A binder for this site on MobC, a bacterial mobilization protein from Chromatiaceae, faced a problem of mixed chemistry. Leucines and isoleucines lay along the target's helices among asparagines and arginines, and covering such a surface means shielding hydrocarbon while paying for any polar group stripped of water.

All structures and outcomes here came from computational prediction, not from experiment.

Target sequence: MASPRICLRIPERLCRLIDARRGGTTLSAWLRDAASHRVTSEVGLGHELIASLAEHNRQLRGLGINLNQLAHAANEGRPVAVNQKMLADIRASLRETRTLLAEIKERLPE

Starting design, a 66-residue minibinder with two helices: SLERLLRQNNKENRFIMGQIFDGAGISKELAKTAKEFLKQFKKQEKQFAKILKKLKKKKDDDDDDD

Predicted complex (target, then binder):
């Protein structure tokens, strides 16, 4: 199976720095390793953040379903109550979204 | 991907906002919470746009070398 072939330009100064550091490996091999390391590092650095965001999204979905069921019950004329826990959960979801967005923004350059 | 999860997050929050407003007639506390949620959601929409723009800019910067 043939992998994709790409062509790219490397600034001359960067090329010289790579040549000084790659030892016995080829330029292509060094670049593949560096790209692999960056991909692995980004996945590793962002793993907990990505997992937290995915879990938060699941919690938001559950909250939305609960609120939808509450609205449906009210529309059908059934007694419904919104307690302090429901209100607290809504407020907590806002705080968690804000926290996650701030963490994501912090990891992105200006 | 992070972008996909961010878009999903925005979609889930929009759904919650819709449900809170649909239910706002149930109680005064929920109606007050709905106004609070709307205010924060508008701020979050601006943050989402900025974050998505930065994600696109970071990719372009990585690809700009000739």
């Amino acid at each position: 199976m043939a992998s994709p072939r790409i062509c790219l330009r490397i600034p001359e100064r960067l090329c010289r720095l790579i040549d000084a550091r790659r030892g016995g490996t080829t330029l292509s091999a060094w670049l593949r390793d560096a790209a692999s390391h960056r991909v692995t590092s980004e996945v590793g650095l962002g793993h907990e953040l990505i997992a937290s965001l995915a879990e938060h999204n699941r919690q938001l979905r559950g909250l939305g379903i609960n609120l939808n069921q509450l609205a449906h019950a009210a529309n059908e004329g059934r007694p419904v109550a919104v307690n302090q826990k429901m209100l607290a959960d809504i407020r907590a979801s806002l705080r968690e979204t804000r926290t996650l967005l701030a963490e994501i923004k912090e990891r992105l350059p200006e | 991907s992070l972008e996909r999860l961010l878009r999903q997050n925005n979609k889930e929050n929009r759904f919650i906002m819709g449900q809170i407003f649909d239910g706002a007639g149930i109680s005064k506390e929920l109606a007050k919470t709905a106004k609070e949620f709307l205010k924060q959601f508008k701020k979050q929409e601006k943050q989402f746009a900025k974050i998505l723009k930065k994600l696109k800019k970071k990719k372009d910067d990585d690809d700009d070398d000739d």

Mutations were made only in the binder. Each variant was built on and compared with the reference, meaning the best design so far.

## Variant 1: N9K+E36Q

Binder Asn9 touched target Leu53 and hydrogen-bonded to target Asn57, while binder Glu36 formed a salt bridge with target Arg91. Predicted affinity decreased sharply, and the starting design remained the reference. No reliable pose emerged, so placing a charge near leucine and removing the salt bridge were both possible causes.

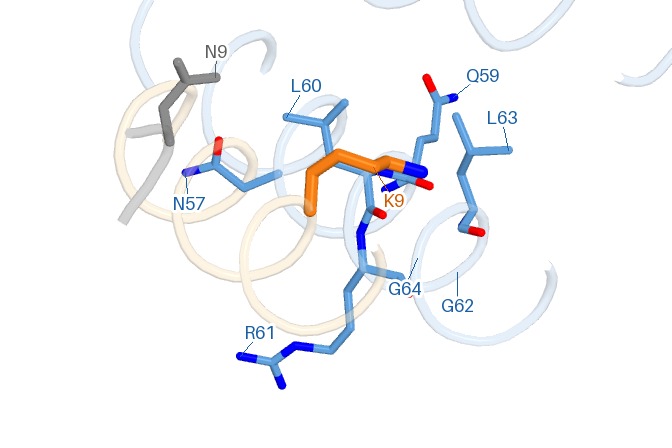
N9K overlaid on the reference pose near target Asn57, Leu60 and Arg61, with the old side chain gray, the new one orange and target residues blue. Each close-up shows one of several predicted models, with close polar atoms joined by dashes; the text follows the consensus of the predictions, so the two can differ.

## Variant 2: F15W+F41I+Q44I

Binder Phe15 lay against target Gly64 and Asn68, and binder Gln44 against target Thr97 and Leu101; binder Phe41 had no consistent partner. The set was predicted to destabilize the complex severely and was dropped. The binder could not be placed with confidence, leaving the cause unknown.

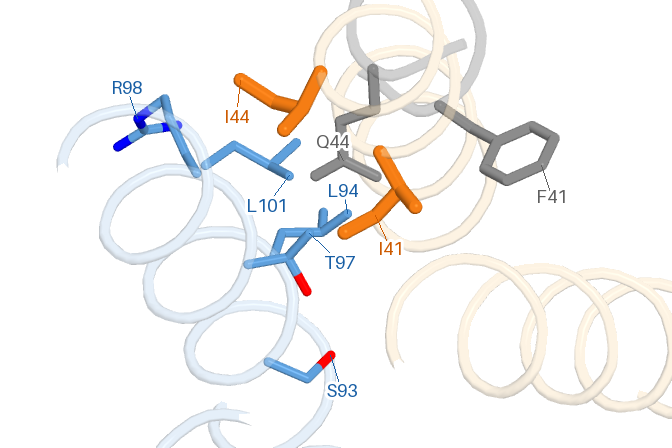
Q44I and F41I overlaid on the reference pose near target Leu94, Thr97 and Leu101.

## Variant 3: E12F+F15V+F37L

Binder Glu12 touched target Leu60 and paired with target Arg61. The binder's Phe15 covered target Gly64 and Asn68, and its Phe37 met target Ile90 and Leu94. Computed binding went down steeply, so nothing was kept. The pose was uncertain, but losing a salt bridge and two aromatic rings may have been too costly.

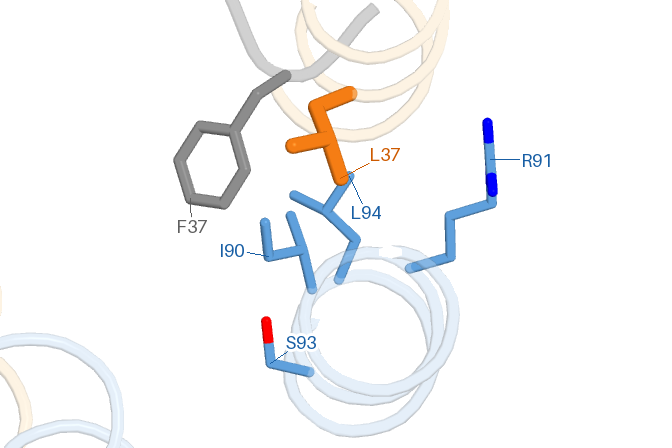
F37L superimposed on the reference pose beside target Ile90 and Leu94.

## Variant 4: L30D+D66E

Binder Leu30 grazed target Val82, Leu87 and Ile90, and the binder's terminal Asp66 made no lasting contact. This variant was predicted to bind far worse and was discarded. There was no dependable structure, though a carboxylate beside those nonpolar side chains was a plausible cause.

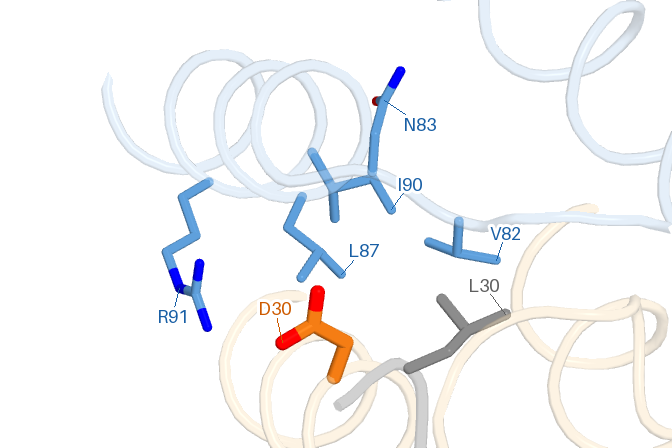
L30D overlaid on the reference pose near target Val82, Leu87 and Ile90.

## Variant 5: Q47N+I51F

Binder Gln47 and Ile51 both touched target Leu101, and the isoleucine also reached target Ile104. The pair was expected to hurt badly and was not retained. With the binder's placement unresolved, contacts offered no explanation.

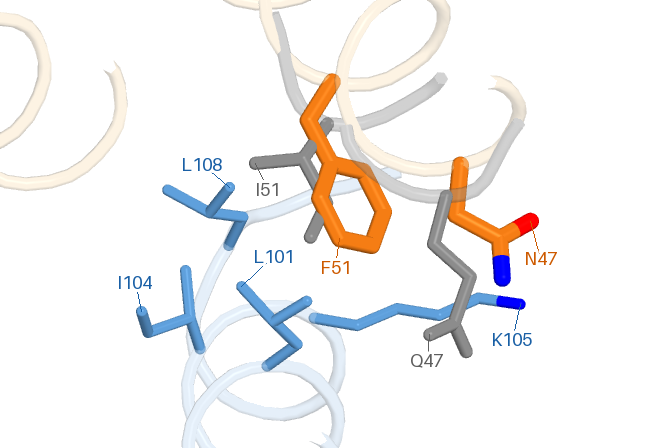
I51F and Q47N near target Leu101, Ile104 and Leu108.

## Variant 6: F15A+F37L

Two binder rings were removed: Phe15, over target Gly64 and Asn68, and Phe37, against target Ile90 and Leu94. A large decrease in predicted affinity left the reference unchanged. No trustworthy pose resulted; the smaller side chains may have left gaps at either patch.

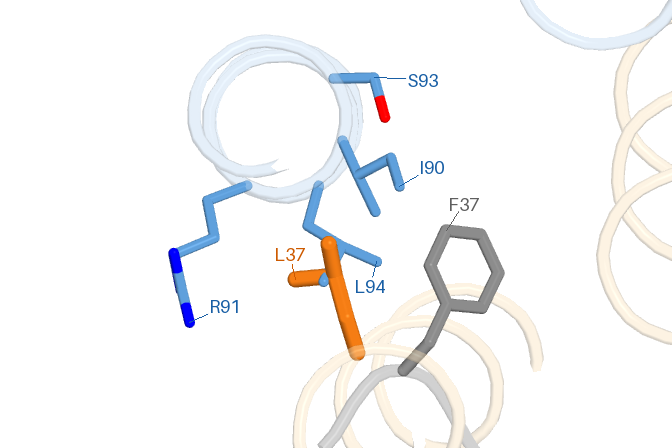
F37L laid onto the reference pose by target Ile90, Arg91 and Leu94.

## Variant 7: L5F+Q40L

Binder Leu5 nestled among target Ile50, Leu53 and Ala54, with a backbone hydrogen bond to target Asn57. Binder Gln40 rested on target Leu94. The mutations were predicted to destabilize the complex greatly and were rejected. Phenylalanine may have crowded the leucine's niche, but the pose was too uncertain to tell.

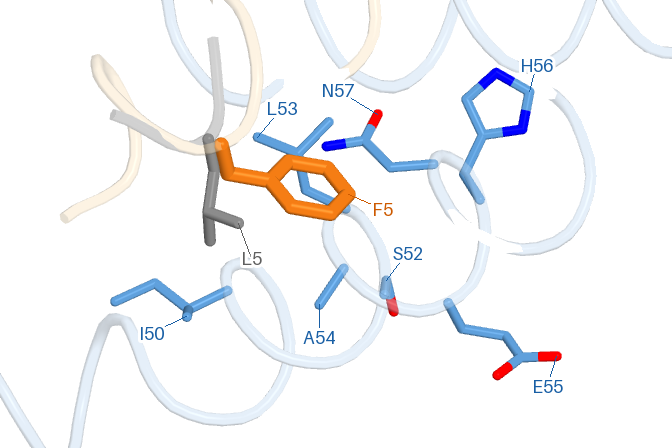
L5F overlaid on the reference pose among target Ile50, Leu53 and Ala54.

## Variant 8: N9M+Q19L

Binder Asn9 and Gln19 hydrogen-bonded to target Asn57 and Asn68 and touched target Leu53 and Leu67, respectively. Predicted affinity increased, and this variant became the reference.

Binder Met9 lay against target Leu53, His56 and Asn57, with a backbone hydrogen bond to the last. Binder Leu19 covered target Gly64, Leu67 and Asn68. Other contacts shifted too, with binder Phe41 now reaching target Ile90 and Leu94. Burying more nonpolar surface probably outweighed the loss of the amides' hydrogen bonds, although neither mutation was tested alone.

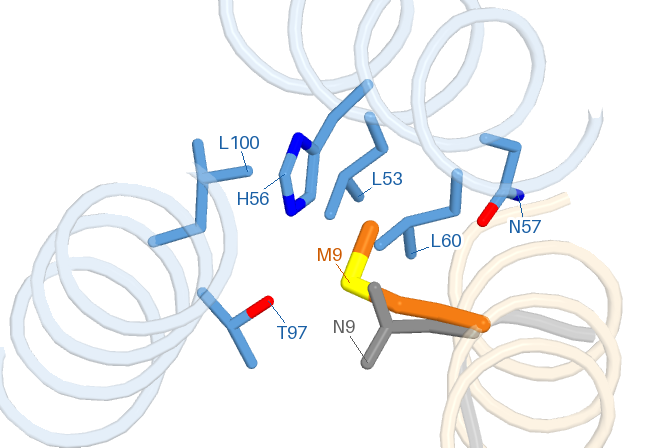
N9M beside target Leu53, His56 and Asn57.

## Variant 9: M9V+N13W

Binder Met9 spanned target Leu53, His56 and Asn57, whereas binder Asn13 only brushed target Leu60 and Thr97. The variant was predicted to bind much worse and was set aside. It gave no reliable pose. Valine, which is short and less suited to helices, may have been a poor substitute, or tryptophan may have been too bulky.

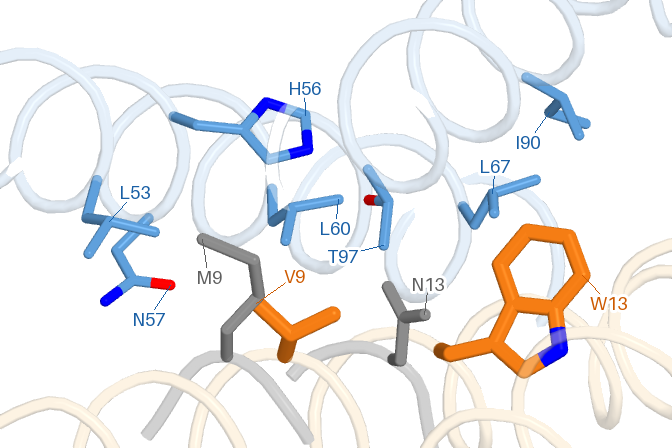
M9V and N13W overlaid on the reference pose near target Leu53, Leu60 and Thr97.

## Variant 10: T33I+Q47I+F48Q

Binder Thr33 lightly touched target Leu87 and Arg91, and binder Gln47 skimmed target Leu101. Binder Phe48 sat against target Thr97 and Leu101. Computed binding went far down, and the reference stood. Loss of the ring was a reasonable suspect, but no convincing pose was available to check.

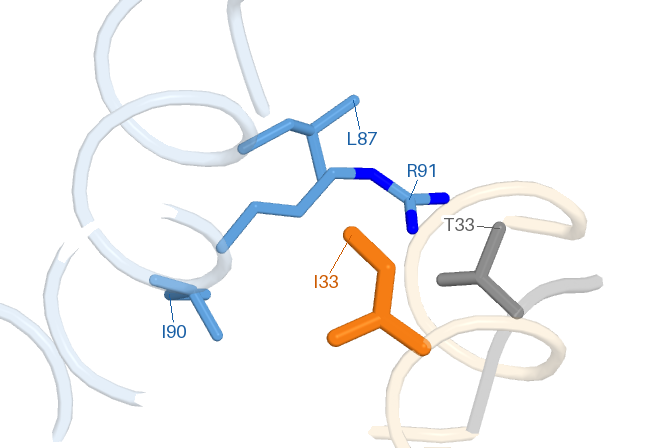
T33I near target Leu87, Ile90 and Arg91.

## Variant 11: F15W+G23L+L30H

Binder Phe15 covered target Gly64 and Asn68, Gly23 in the binder's loop had no regular contact, and binder Leu30 touched target Leu87. Together the mutations were predicted to stabilize the complex, and all three entered the reference.

Binder Trp15 kept the old contacts and added target Ile65; glycine's lack of a side chain can leave room for a broad ring. Binder Leu23 reached target Leu67, Leu70 and Ala71. Binder His30 touched target Val82 and Leu87 and hydrogen-bonded to the valine's backbone. Any of these could have contributed, and F15W had also appeared in variant 2, so it did not guarantee a gain.

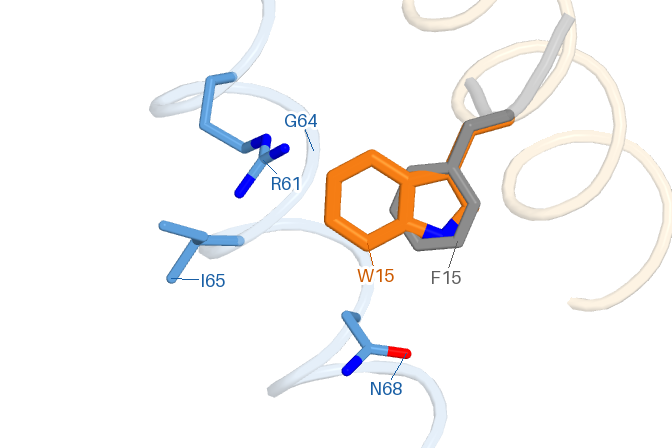
F15W over target Gly64, Ile65 and Asn68.

## Variant 12: Q8E+I51F+K58L

The binder's Gln8 touched target Asn57, its Ile51 met target Leu101 and Leu108, and its Lys58 lay on target Pro109. The combination was expected to hurt and was not adopted.

Binder Glu8 gained a salt bridge to target Arg61, and binder Phe51 added target Lys105. Binder Leu58, however, left target Pro109 and only grazed target Ser36, Val39 and Thr40. That shift may have mattered, but the contacts did not clearly explain the result.

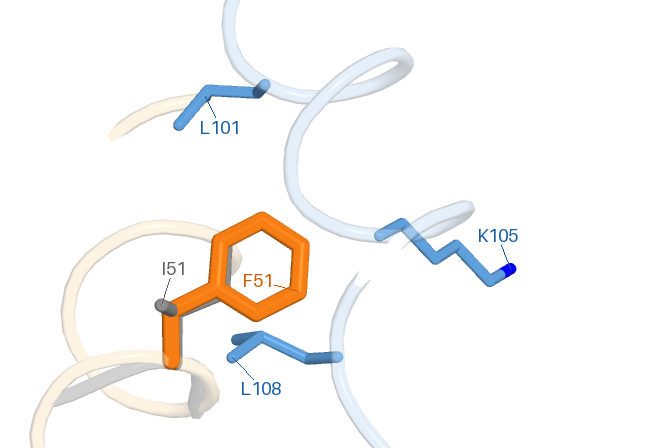
I51F near target Leu101, Lys105 and Leu108, with the old binder overlaid on the new pose.

## Variant 13: I20V+A24P+I51Y

The binder's Ile20 touched target Ile90, its Ala24 had no stable partner, and its Ile51 contacted target Leu101 and Leu108. Computed binding went up, making this the reference.

Binder Val20 kept target Ile90, binder Pro24 met target Leu70, Ala74 and Val80, and binder Tyr51 added target Lys105. Binder Leu23 traded target Leu70 and Ala71 for target Val82, whose backbone now hydrogen-bonded to that of binder Gly25. Proline may have stiffened the loop in a useful shape, though its effect was not isolated.

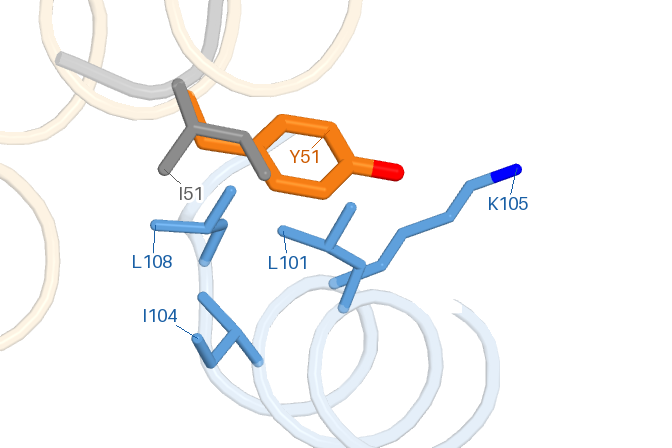
I51Y beside target Leu101, Lys105 and Leu108.

## Variant 14: E3I+F21K+Q40D

Binder Glu3 and Phe21 made no persistent contacts, and binder Gln40 touched target Leu94. Predicted affinity was essentially unchanged, so the reference was retained. Binder Ile3 and Lys21 stayed off the interface and binder Asp40 still met target Leu94, which probably explained the tolerance despite some rearranged loop contacts.

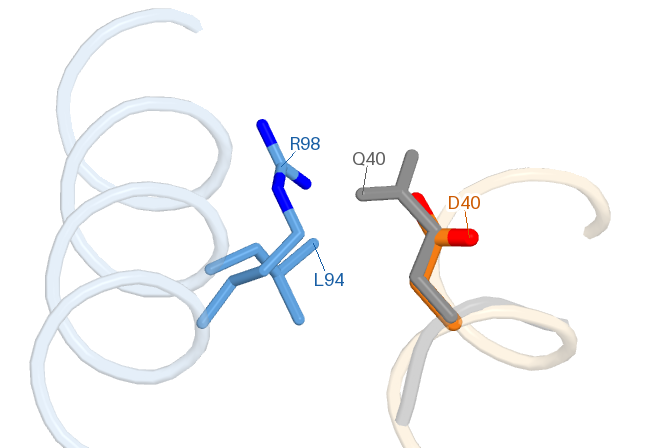
Q40D near target Leu94 and Arg98.

## Variant 15: E3I+Q40D+F48Q

The binder's Glu3 lacked a steady partner, its Gln40 met target Leu94, and its Phe48 covered target Thr97 and Leu101. Predicted to bind far worse, the variant was dropped.

Binder Gln48 retained only target Leu101, binder Asp40 loosened from target Leu94, and binder Met9 lost its backbone hydrogen bond to target Asn57. Because E3I and Q40D had been tolerated in variant 14, replacing the ring with a polar amide was the likeliest cause, consistent with variant 10.

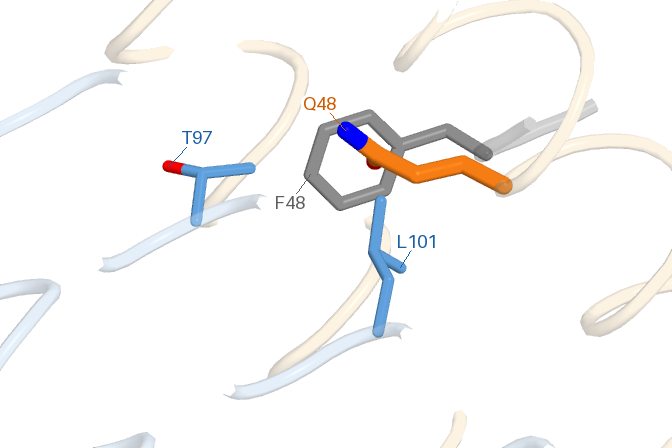
F48Q beside target Thr97 and Leu101.

## Variant 16: F37I+Q40D

Binder Phe37 lay among target Leu87, Ile90, Arg91 and Leu94, the last also touched by binder Gln40. Predicted affinity decreased, and neither mutation was kept. Binder Ile37 no longer reached target Leu87, and contacts were lost elsewhere, although binder Glu36 gained a salt bridge to target Arg91. Given the earlier tolerance of Q40D, isoleucine's shorter reach was probably responsible.

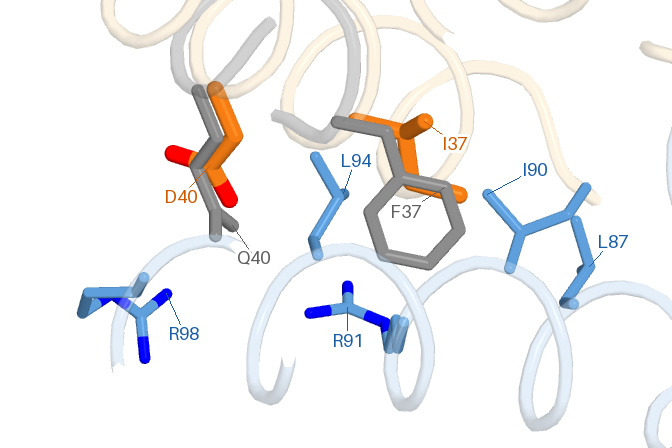
F37I and Q40D near target Leu87, Ile90, Arg91 and Leu94.

## Variant 17: T33I+Q40D+Q44I

Binder Thr33 brushed target Arg91, and binder Gln40 touched target Leu94. Binder Gln44 hydrogen-bonded to that leucine's backbone and contacted target Thr97 and Leu101. The set was predicted to destabilize the complex strongly and was discarded.

Binder Asp40 gained a salt bridge to target Arg98, but binder Ile44 lost the hydrogen bond and target Leu101, and binder Pro24 lost its contacts. Binder Ile33 only skimmed target Leu87. Removing the amide at position 44 may have been costly, here and in variant 2, though T33I could not be excluded.

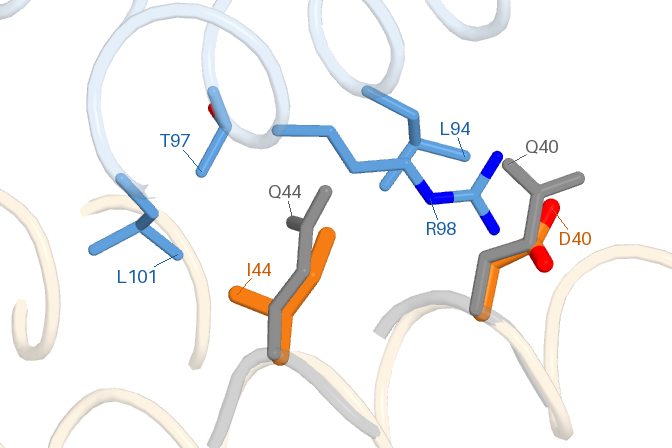
Q44I and Q40D near target Leu94, Thr97, Arg98 and Leu101.

## The final design and what the target favored

Variant 13 was the best overall. It carried N9M+F15W+Q19L+I20V+G23L+A24P+L30H+I51Y, had a confidently modelled interface, and was predicted to bind far better than the start.

Final sequence: SLERLLRQMNKENRWIMGLVFDLPGISKEHAKTAKEFLKQFKKQEKQFAKYLKKLKKKKDDDDDDD

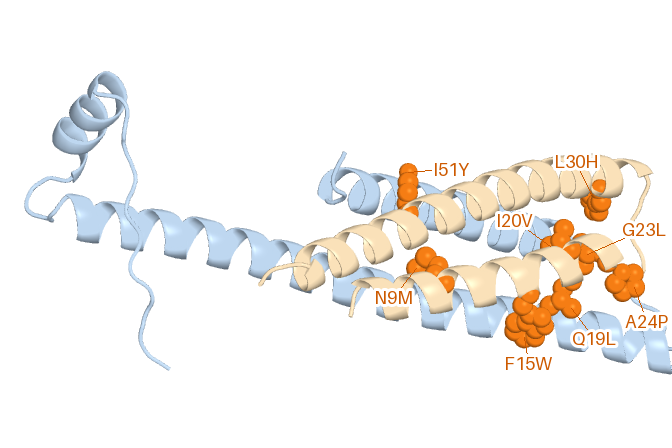
The final complex, with the target pale blue, the binder pale orange and side chains that differ from the start as orange spheres.

The predictions favored broad nonpolar coverage supported by backbone hydrogen bonds, although grouped mutations made each position's preference an inference. On the binder's first helix, that meant Leu5 and Met9 around target Leu53, and Trp15 and Leu19 over target Gly64, with binder Glu12 retained opposite target Arg61. In and beside the binder's loop, Leu23 and Pro24 supplied nonpolar contacts, while Gly25 and His30 bonded to the backbone of target Val82. On the binder's second helix, aromatic Phe37, Phe41, Phe48 and Tyr51 covered the strip from target Leu87 to Leu108, with binder Gln44 supplying a hydrogen bond.

The predictions disfavored variants that removed the rings at binder positions 15, 37 or 48, or that put phenylalanine at 5, lysine or valine at 9, aspartate at 30 or isoleucine at 44. New salt bridges did not rescue predicted binding when packing was lost elsewhere.